The target was an OmpR/PhoB-type domain-containing protein from a Ktedonobacteraceae bacterium. Its binding site spanned a helical face, a set of strands and the surrounding loops.

Target sequence: MSQQFKYFQLHPLLAETTHLILNYDQGILSLVVGEEILEQQLLSPSEMYVIDALLKNYPEYCPYEAVLAAMTGKSIDACREKVLWGLEEGTVDVVMRPVRNLLGRCRLKLRPFGIEIKSLVHMGYLLVPLKRKSGARVNFSTLERVEKK

The starting design was a 91-residue minibinder with three helices: DVENYDDKDVSIIFNALFDFFEKQEKEIIEDAEKGDKLEAIIVLTAIIRGYKEVLKLIKKMKDKKKRKRYIKNMKRMIKEYEYLLEKVLKQ

Here is the predicted structure of the unmutated complex.
């Protein structure tokens, strides 16, 4: 069977000389700097499909329906209908509950790479660096409120 | 993907993003006070791009009154996040 690999640079999440390689046949995710493999993780098929969806969407967030489709194998349109229902009812967390444990496992698999999965309320999931302190501060006091619909 | 959204669907998405804007402003401020500049850049960029995609959906709405109002509000929200991103990048 032919080998299937995909490379992900993920700038600025990862340094410019660093990339991830996903081996779809073996479910192995590798962190590479130059020619050196610094970290590897074995992914279950479900973890691989979800992590693939997250990686493919970066630098954009991965919408809820894409994660559901990756986990279930159902069409994106069917998953989108469930997500829209959840958004309307205020129950997106209920709609996404079936993926909660899988996402937790994906988070654990990504931590050795310095990557975290951040939930963007009402939007989906985004790959971000593992949290660390910096000295920079941002003043939001000038933000103008938008009118409610 | 912007296809096959009716006005009700777009309204659902817009209202969710309006609620997100209020919640995320507080969270983004907290993250910036903790000093995670790289995360702030990545998050703000993703939010701005996502909002711009929803603006495309809004522009296709059939209800002219709602379309006009949602465009105005969405553009204002995008500009607020773009201003914030600019401030973060200058630090």
């Amino acid at each position: 069977m032919s080998q299937q690999f995909k490379y992900f640079q993920l700038h600025p999440l990862l340094a410019e000389t660093t990339h991830l390689i996903l081996n779809y046949d073996q479910g192995i995710l590798s962190l590479v700097v130059g020619e050196e493999i610094l970290e590897q993780q074995l992914l279950s098929p479900s973890e691989m499909y979800v992590i693939d969806a997250l990686l493919k969407n970066y630098p954009e967030y991965c919408p809820y329906e894409a994660v559901l489709a990756a986990m279930t194998g159902k069409s994106i349109d069917a998953c989108r209908e469930k997500v829209l229902w959840g958004l309307e009812e205020g129950t997106v967390d209920v709609v996404m509950r079936p993926v909660r444990n899988l996402l937790g496992r994906c988070r654990l698999k990504l931590r050795p790479f310095g990557i975290e999965i951040k939930s963007l309320v009402h939007m989906g999931y985004l790959l971000v660096p593992l949290k660390r302190k910096s000295g920079a501060r941002v003043n939001f006091s000038t933000l103008e409120r938008v009118e409610k619909k | 993907d912007v296809e096959n959204y009716d006005d009700k669907d777009v309204s659902i998405i817009f209202n969710a993003l309006f609620d997100f804007f209020e919640k995320q402003e507080k969270e983004i401020i907290e993250d910036a006070e903790k000093g995670d500049k790289l995360e702030a850049i990545i998050v703000l960029t993703a939010i701005i791009r996502g909002y711009k995609e929803v603006l495309k959906l809004i522009k296709k709405m059939k209800d002219k009154k709602k379309r006009k109002r949602y465009i105005k509000n969405m553009k204002r929200m995008i500009k607020e996040y773009e201003y914030l991103l600019e401030k973060v990048l200058k630090q």

All structures were predicted, and every outcome was judged by computation from the modelled interface rather than measured. Each mutant was compared with its parent, the best design up to that point, which was retained unless a replacement is stated. Swaps always refer to binder residues.

## Mutant 1: Q91E

Q91E was predicted to leave the stability of the complex essentially unchanged. The binder's terminal Gln91 had only grazed target Arg137 and Val138, and glutamate made no lasting contact, so there was probably little to lose.

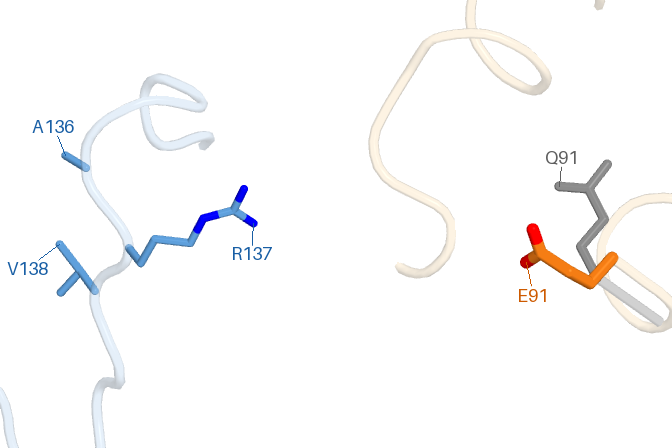
Q91E beside target Ala136, Arg137 and Val138, with the old side chain in gray, the new one in orange and target residues in blue. The close-ups each come from a single predicted structure, whose polar contacts are dashed; the discussion ignores those that don't recur across predictions.

## Mutant 2: D31Q

D31Q was predicted to destabilize the complex. Asp31, in the binder's first helix, had formed a salt bridge with target Lys118. Neutral glutamine only brushed that lysine and the binder shifted, suggesting that the negative charge helped hold it in place.

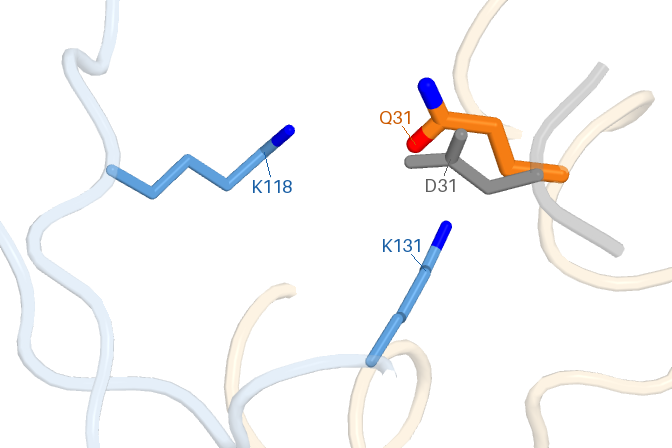
D31Q with target Lys118 and Lys131.

## Mutant 3: E39P

A large destabilization was predicted for E39P. Glu39, in the binder's second helix, had paired with target Lys118 and rested against Val128, whereas the mutant could not be placed reliably. Proline removes the charge and also lacks the backbone amide hydrogen used in helical bonding, and either could have contributed.

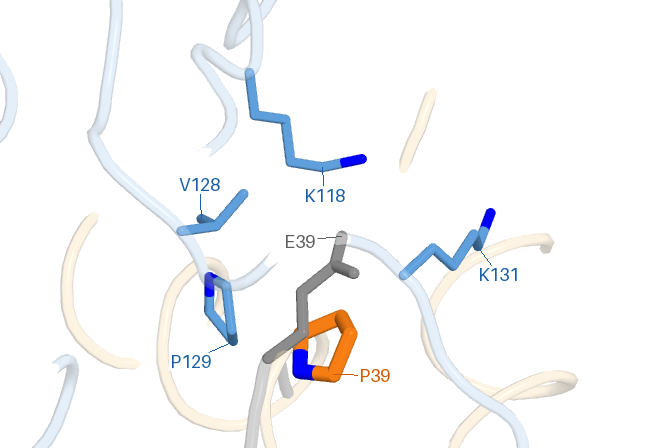
E39P overlaid on the parent's pose, with target Lys118, Val128, Pro129 and Lys131.

## Mutant 4: G50F

G50F made no appreciable difference to predicted stability. In the second helix, phenylalanine packed against target Tyr61 and Met123, which glycine had scarcely reached. However, the binder moved and its Leu17 and Tyr51 lost contact with Met123, so the ring apparently traded one set of contacts for another.

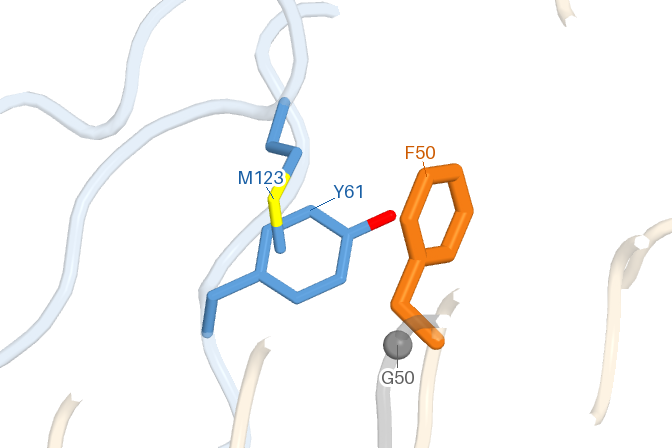
G50F with target Tyr61 and Met123.

## Mutant 5: K8R

K8R was predicted to stabilize the complex and became the new parent. Both lysine and arginine formed a salt bridge from the first helix to target Glu88, but arginine's guanidinium group can offer more hydrogen bonds to a carboxylate, which may explain the gain. Binder Arg49 also came to rest against target Pro59.

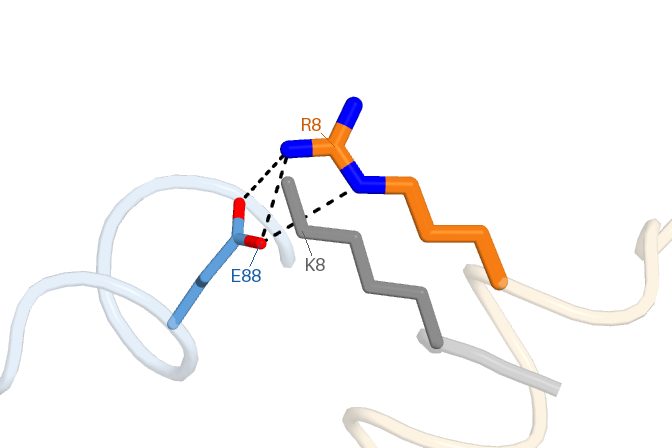
K8R with target Glu88.

## Mutant 6: R49K

R49K was predicted to be neutral. Arg49, in the second helix, had lain against target Pro59 and Glu60, and lysine kept only Glu60 as the binder shifted. The recently gained proline contact therefore seemed dispensable.

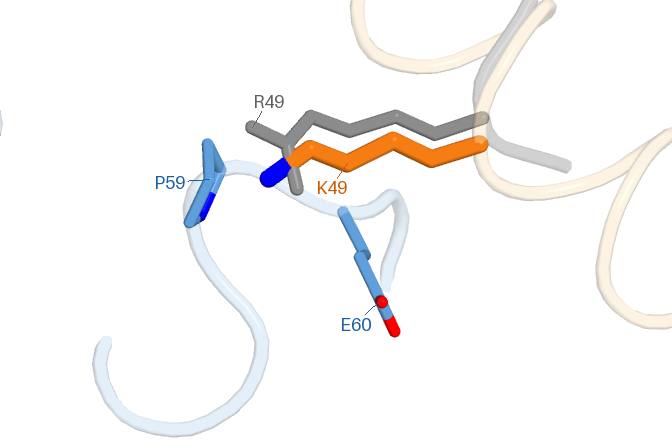
R49K with target Pro59 and Glu60.

## Mutant 7: K23L

Predicted stability stayed much the same with K23L. Neither side chain at this first-helix position engaged the target consistently. The binder nonetheless moved, bringing its Phe20 against target Leu120 and its Asp36 into a salt bridge with target Lys131. Its Asp19 and Ile47 left target His122 and Met123, respectively, perhaps cancelling those gains.

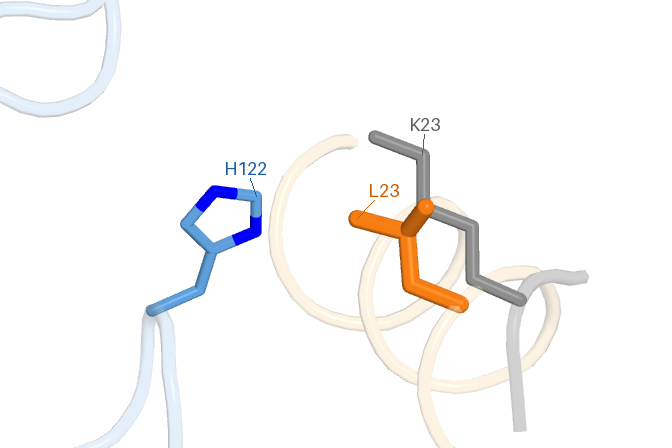
K23L with target His122.

## Mutant 8: V2W/I12K

V2W/I12K was predicted to destabilize the complex severely. Binder position 2 made no stable contact with either residue. In the first helix, Ile12 had packed against target Leu87 and Glu88. Lysine exchanged Leu87 for Leu84 and formed a salt bridge with Glu88, while binder Tyr5 also reached Leu84. Placing a charge against these leucines was a plausible cost, although the swaps were not tested separately.

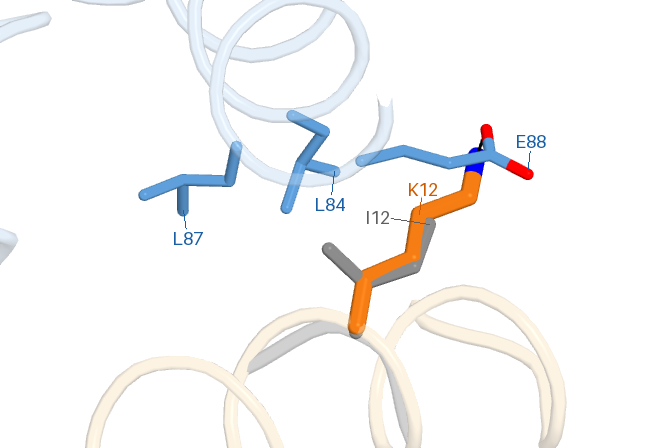
I12K with target Leu84, Leu87 and Glu88.

## Mutant 9: V43H

V43H was strongly destabilizing in the prediction. Val43, in the second helix, had sat against target Lys118 and Leu126, and with histidine no dependable binding arrangement emerged. A larger, polar ring probably did not fit a space suited to a compact nonpolar side chain.

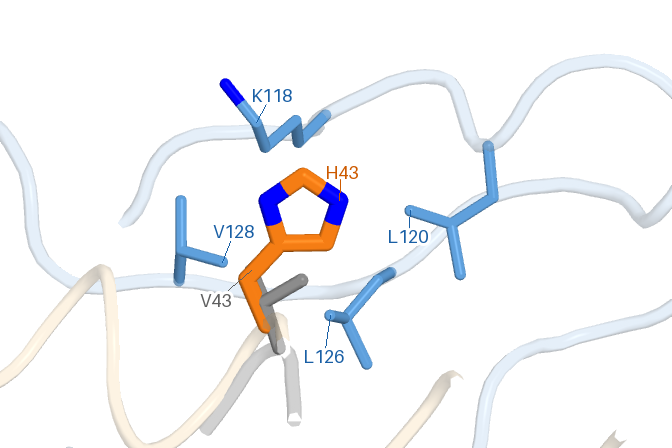
V43H with target Lys118, Leu120, Leu126 and Val128.

## Mutant 10: D1E/L38Y

For D1E/L38Y, the predicted complex was much less stable. The first swap removed a marginal contact with target Arg80. In the second helix, tyrosine preserved leucine's packing against target Pro12 and Pro129 and added a hydrogen bond to the Pro12 backbone. Yet the binder shifted, separating its Leu17 and Phe20 from target Met123 and its Asp19 from target His122. The bulkier ring may have displaced it, but neither swap was isolated.

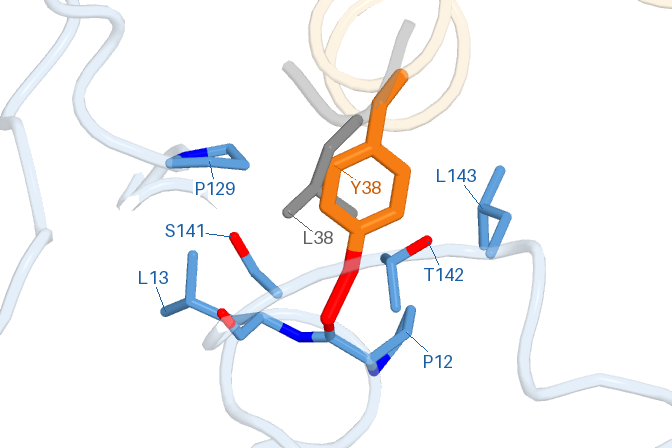
L38Y with target Pro12, Leu13 and Pro129.

## Mutant 11: E33S/D36V

E33S/D36V was predicted to destabilize the complex. Binder Glu33, late in the first helix, and Asp36, in the following loop, had lightly touched the target loop around Arg137. Serine lost this contact, and valine merely skimmed Arg137. Binder Asp19, Phe20 and Arg49 also lost contacts with target His122, Met123 and Pro59, respectively. Removing two negative charges near a basic loop may have been responsible.

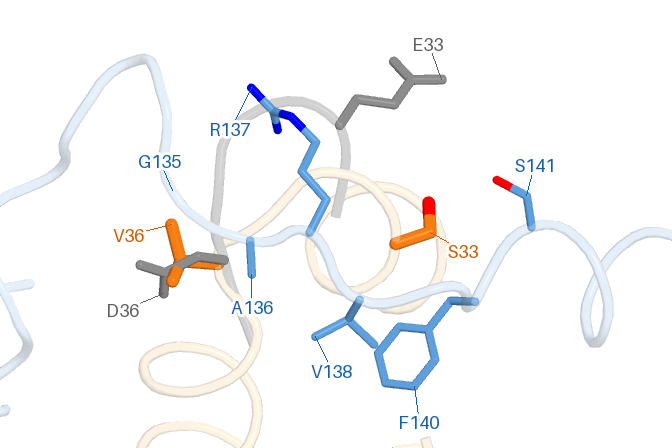
E33S/D36V with target Ala136, Arg137, Val138 and Phe140.

## Mutant 12: K34Q/K87Q

K34Q/K87Q neither stabilized nor destabilized the predicted complex noticeably. Gln34, in the first helix, made glancing contacts with target Lys131 and Arg137 that lysine had lacked. In the third helix, Gln87 lay against target Leu143 just as lysine had. Binder Gln91 gained packing with target Val138 and a hydrogen bond to the Asn139 backbone, while binder Arg49 left target Pro59. Neither lysine's charge appeared essential.

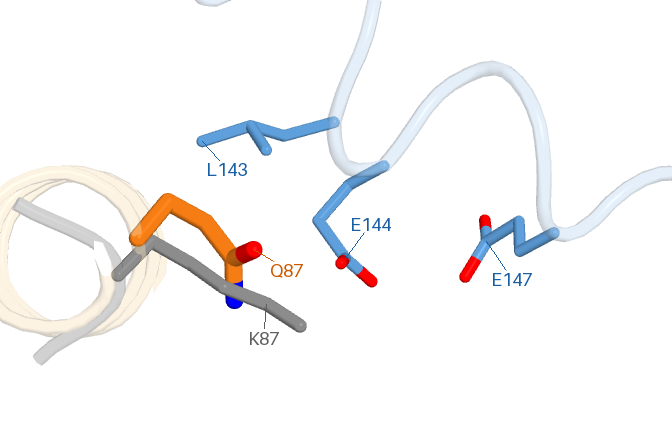
K87Q with target Leu143, Glu144 and Glu147.

## Mutant 13: A46V

A46V lowered the predicted stability of the complex. Ala46, in the second helix, had fitted against target Glu60 and Leu126, whereas valine met Tyr61 and Leu126 and the binder shifted. Binder Ala16 gained contact with target Leu87, and binder Arg49 formed a salt bridge with target Glu60, but binder Leu17, Asp19 and Phe20 lost contacts at target His122 and Met123. The branched side chain was probably too large for this close approach.

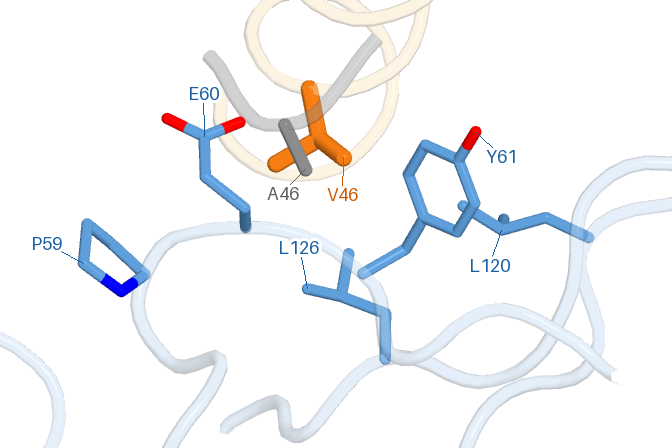
A46V with target Glu60, Tyr61 and Leu126.

## Mutant 14: L17M/E39P

L17M/E39P was predicted to destabilize the complex greatly. Leu17, in the first helix, had contacted target Met123, and Glu39 had paired with target Lys118, but the mutant had no credible docking position. E39P alone had done the same to the earlier parent, so little could be learned about methionine.

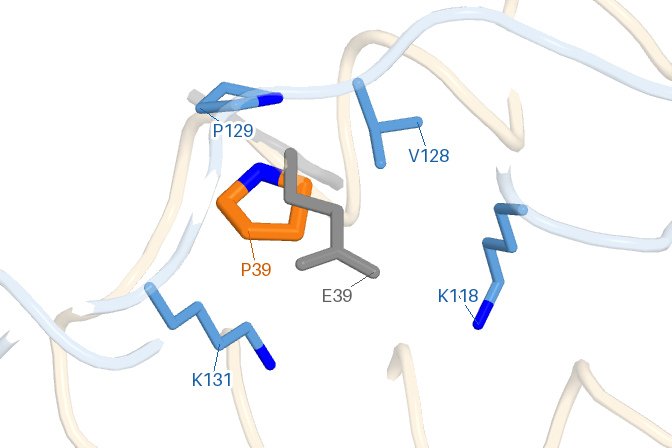
E39P overlaid on the parent's pose, with target Lys118, Val128, Pro129 and Lys131.

## Mutant 15: D36K

D36K brought a steep fall in predicted stability. The binder's loop aspartate had only brushed target Ala136, Arg137 and Val138, yet with lysine the binder adopted a different pose in which this residue made no persistent contact. Repulsion from target Arg137 and Lys131 was a likely cause, consistent with the milder decline in the mutant carrying neutral Val36.

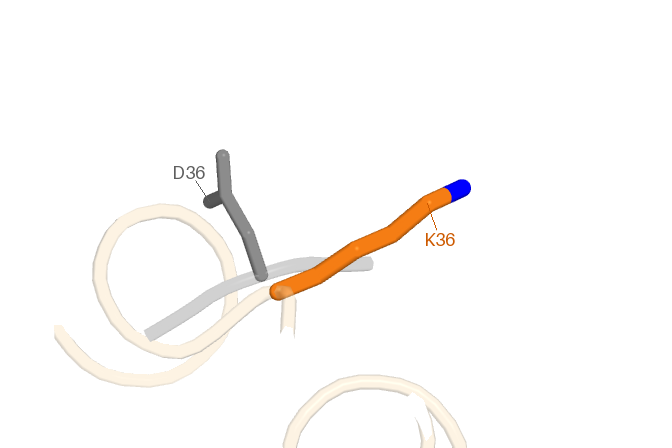
D36K with the old binder overlaid on the new pose, where no target residue is near enough to be drawn.

## Mutant 16: E39K/V88M

E39K/V88M was predicted to be highly destabilizing. Glu39 had formed its salt bridge with target Lys118, and Val88, in the third helix, had packed against target Val138 and Phe140. The mutant found no reliable placement. Charge reversal opposite Lys118 offered a ready explanation, though crowding by methionine could not be excluded.

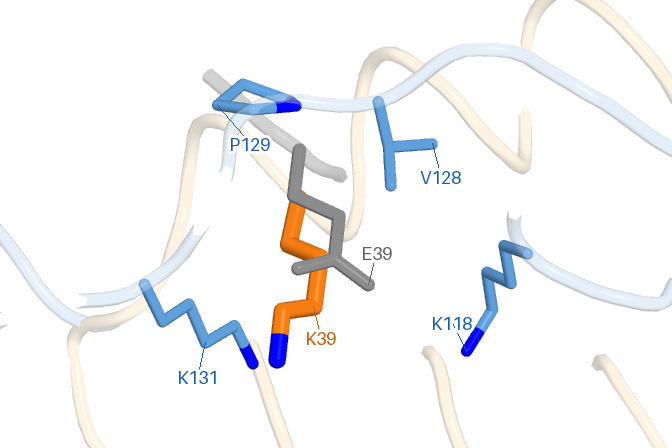
E39K overlaid on the parent's pose, with target Lys118, Val128, Pro129 and Lys131.

## Mutant 17: I13Y/I42V

I13Y/I42V left predicted stability about level. In the first helix, tyrosine kept isoleucine's contact with target Leu84, reached Leu87 and hydrogen-bonded to Glu65. In the second, the shorter valine kept target Leu126 and gained Val128 but lost Pro12, Leu13 and Pro129. Binder Asp36 also formed a salt bridge with target Lys131. These gains and losses may have balanced.

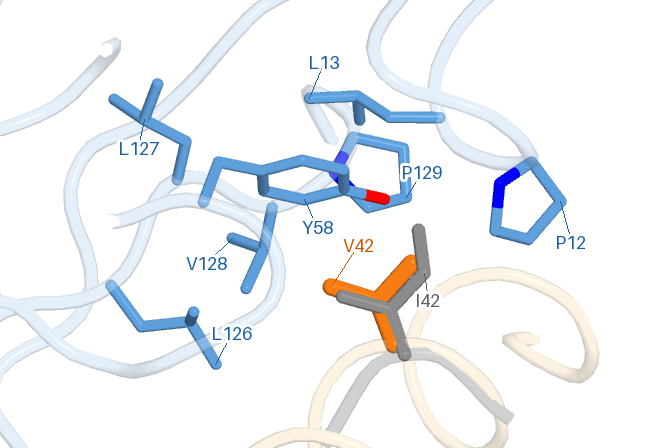
I42V with target Pro12, Leu13, Leu126, Val128 and Pro129.

## Mutant 18: F20V/D36E

F20V/D36E was predicted to stabilize the complex and replaced the parent. Phe20, in the first helix, had rested on target Val121 and Met123, whereas valine met His122, which binder Asp19 no longer touched. Glu36 packed against target Lys131, keeping the loop's negative charge on a longer side chain. Binder Ala32 gained packing and a backbone-to-backbone hydrogen bond with target Val138, and binder Ala16 reached target Leu87. The binder may have seated more closely, but the benefit could not be assigned to either swap.

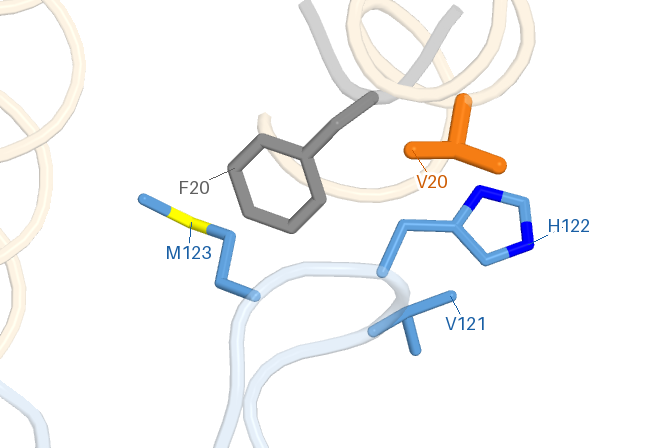
F20V with target Val121, His122 and Met123.

## The resulting design

The best design carried K8R/F20V/D36E. Its interface was modelled with confidence, and its complex was predicted to be far more stable than the starting one.

Final sequence: DVENYDDRDVSIIFNALFDVFEKQEKEIIEDAEKGEKLEAIIVLTAIIRGYKEVLKLIKKMKDKKKRKRYIKNMKRMIKEYEYLLEKVLKQ

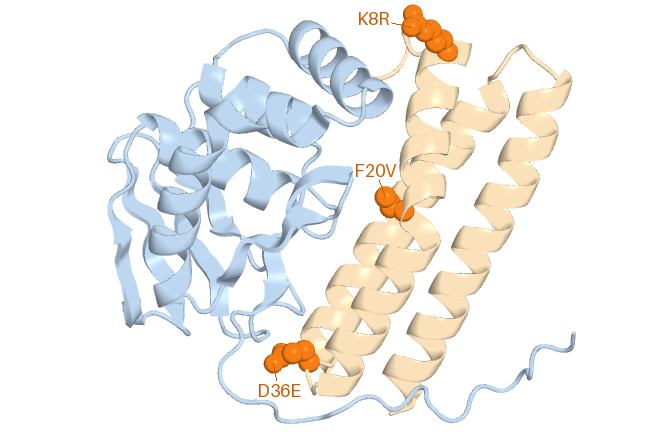
The final complex, with the target in pale blue, the binder in pale orange and the side chains of K8R/F20V/D36E as orange spheres.

## What the predictions favored

The predictions favored complementary charges: binder Asp31 and Glu39 opposite target Lys118, arginine at binder position 8 opposite target Glu88, and an acidic residue at binder position 36 near target Lys131 and Arg137. They also favored compact nonpolar side chains at binder positions 43 and 46, against target Leu126.

The remaining packing was less directly tested. Binder Ile12 covered target Leu87, Leu17 met target Met123, Val20 met target His122, Leu38 and Ile42 lay against target Pro12 and Pro129, and Val88 rested on target Val138 and Phe140. Binder positions 23, 49, 50 and 91 each tolerated the swap tried.

The predictions argued against neutralizing Asp31, placing proline at position 39 or lysine at 36, and enlarging positions 43 or 46. On the weaker evidence of paired swaps, they also disfavored lysine at positions 12 or 39 and tyrosine at 38. An added hydrogen bond or salt bridge was often insufficient when existing packing was disturbed.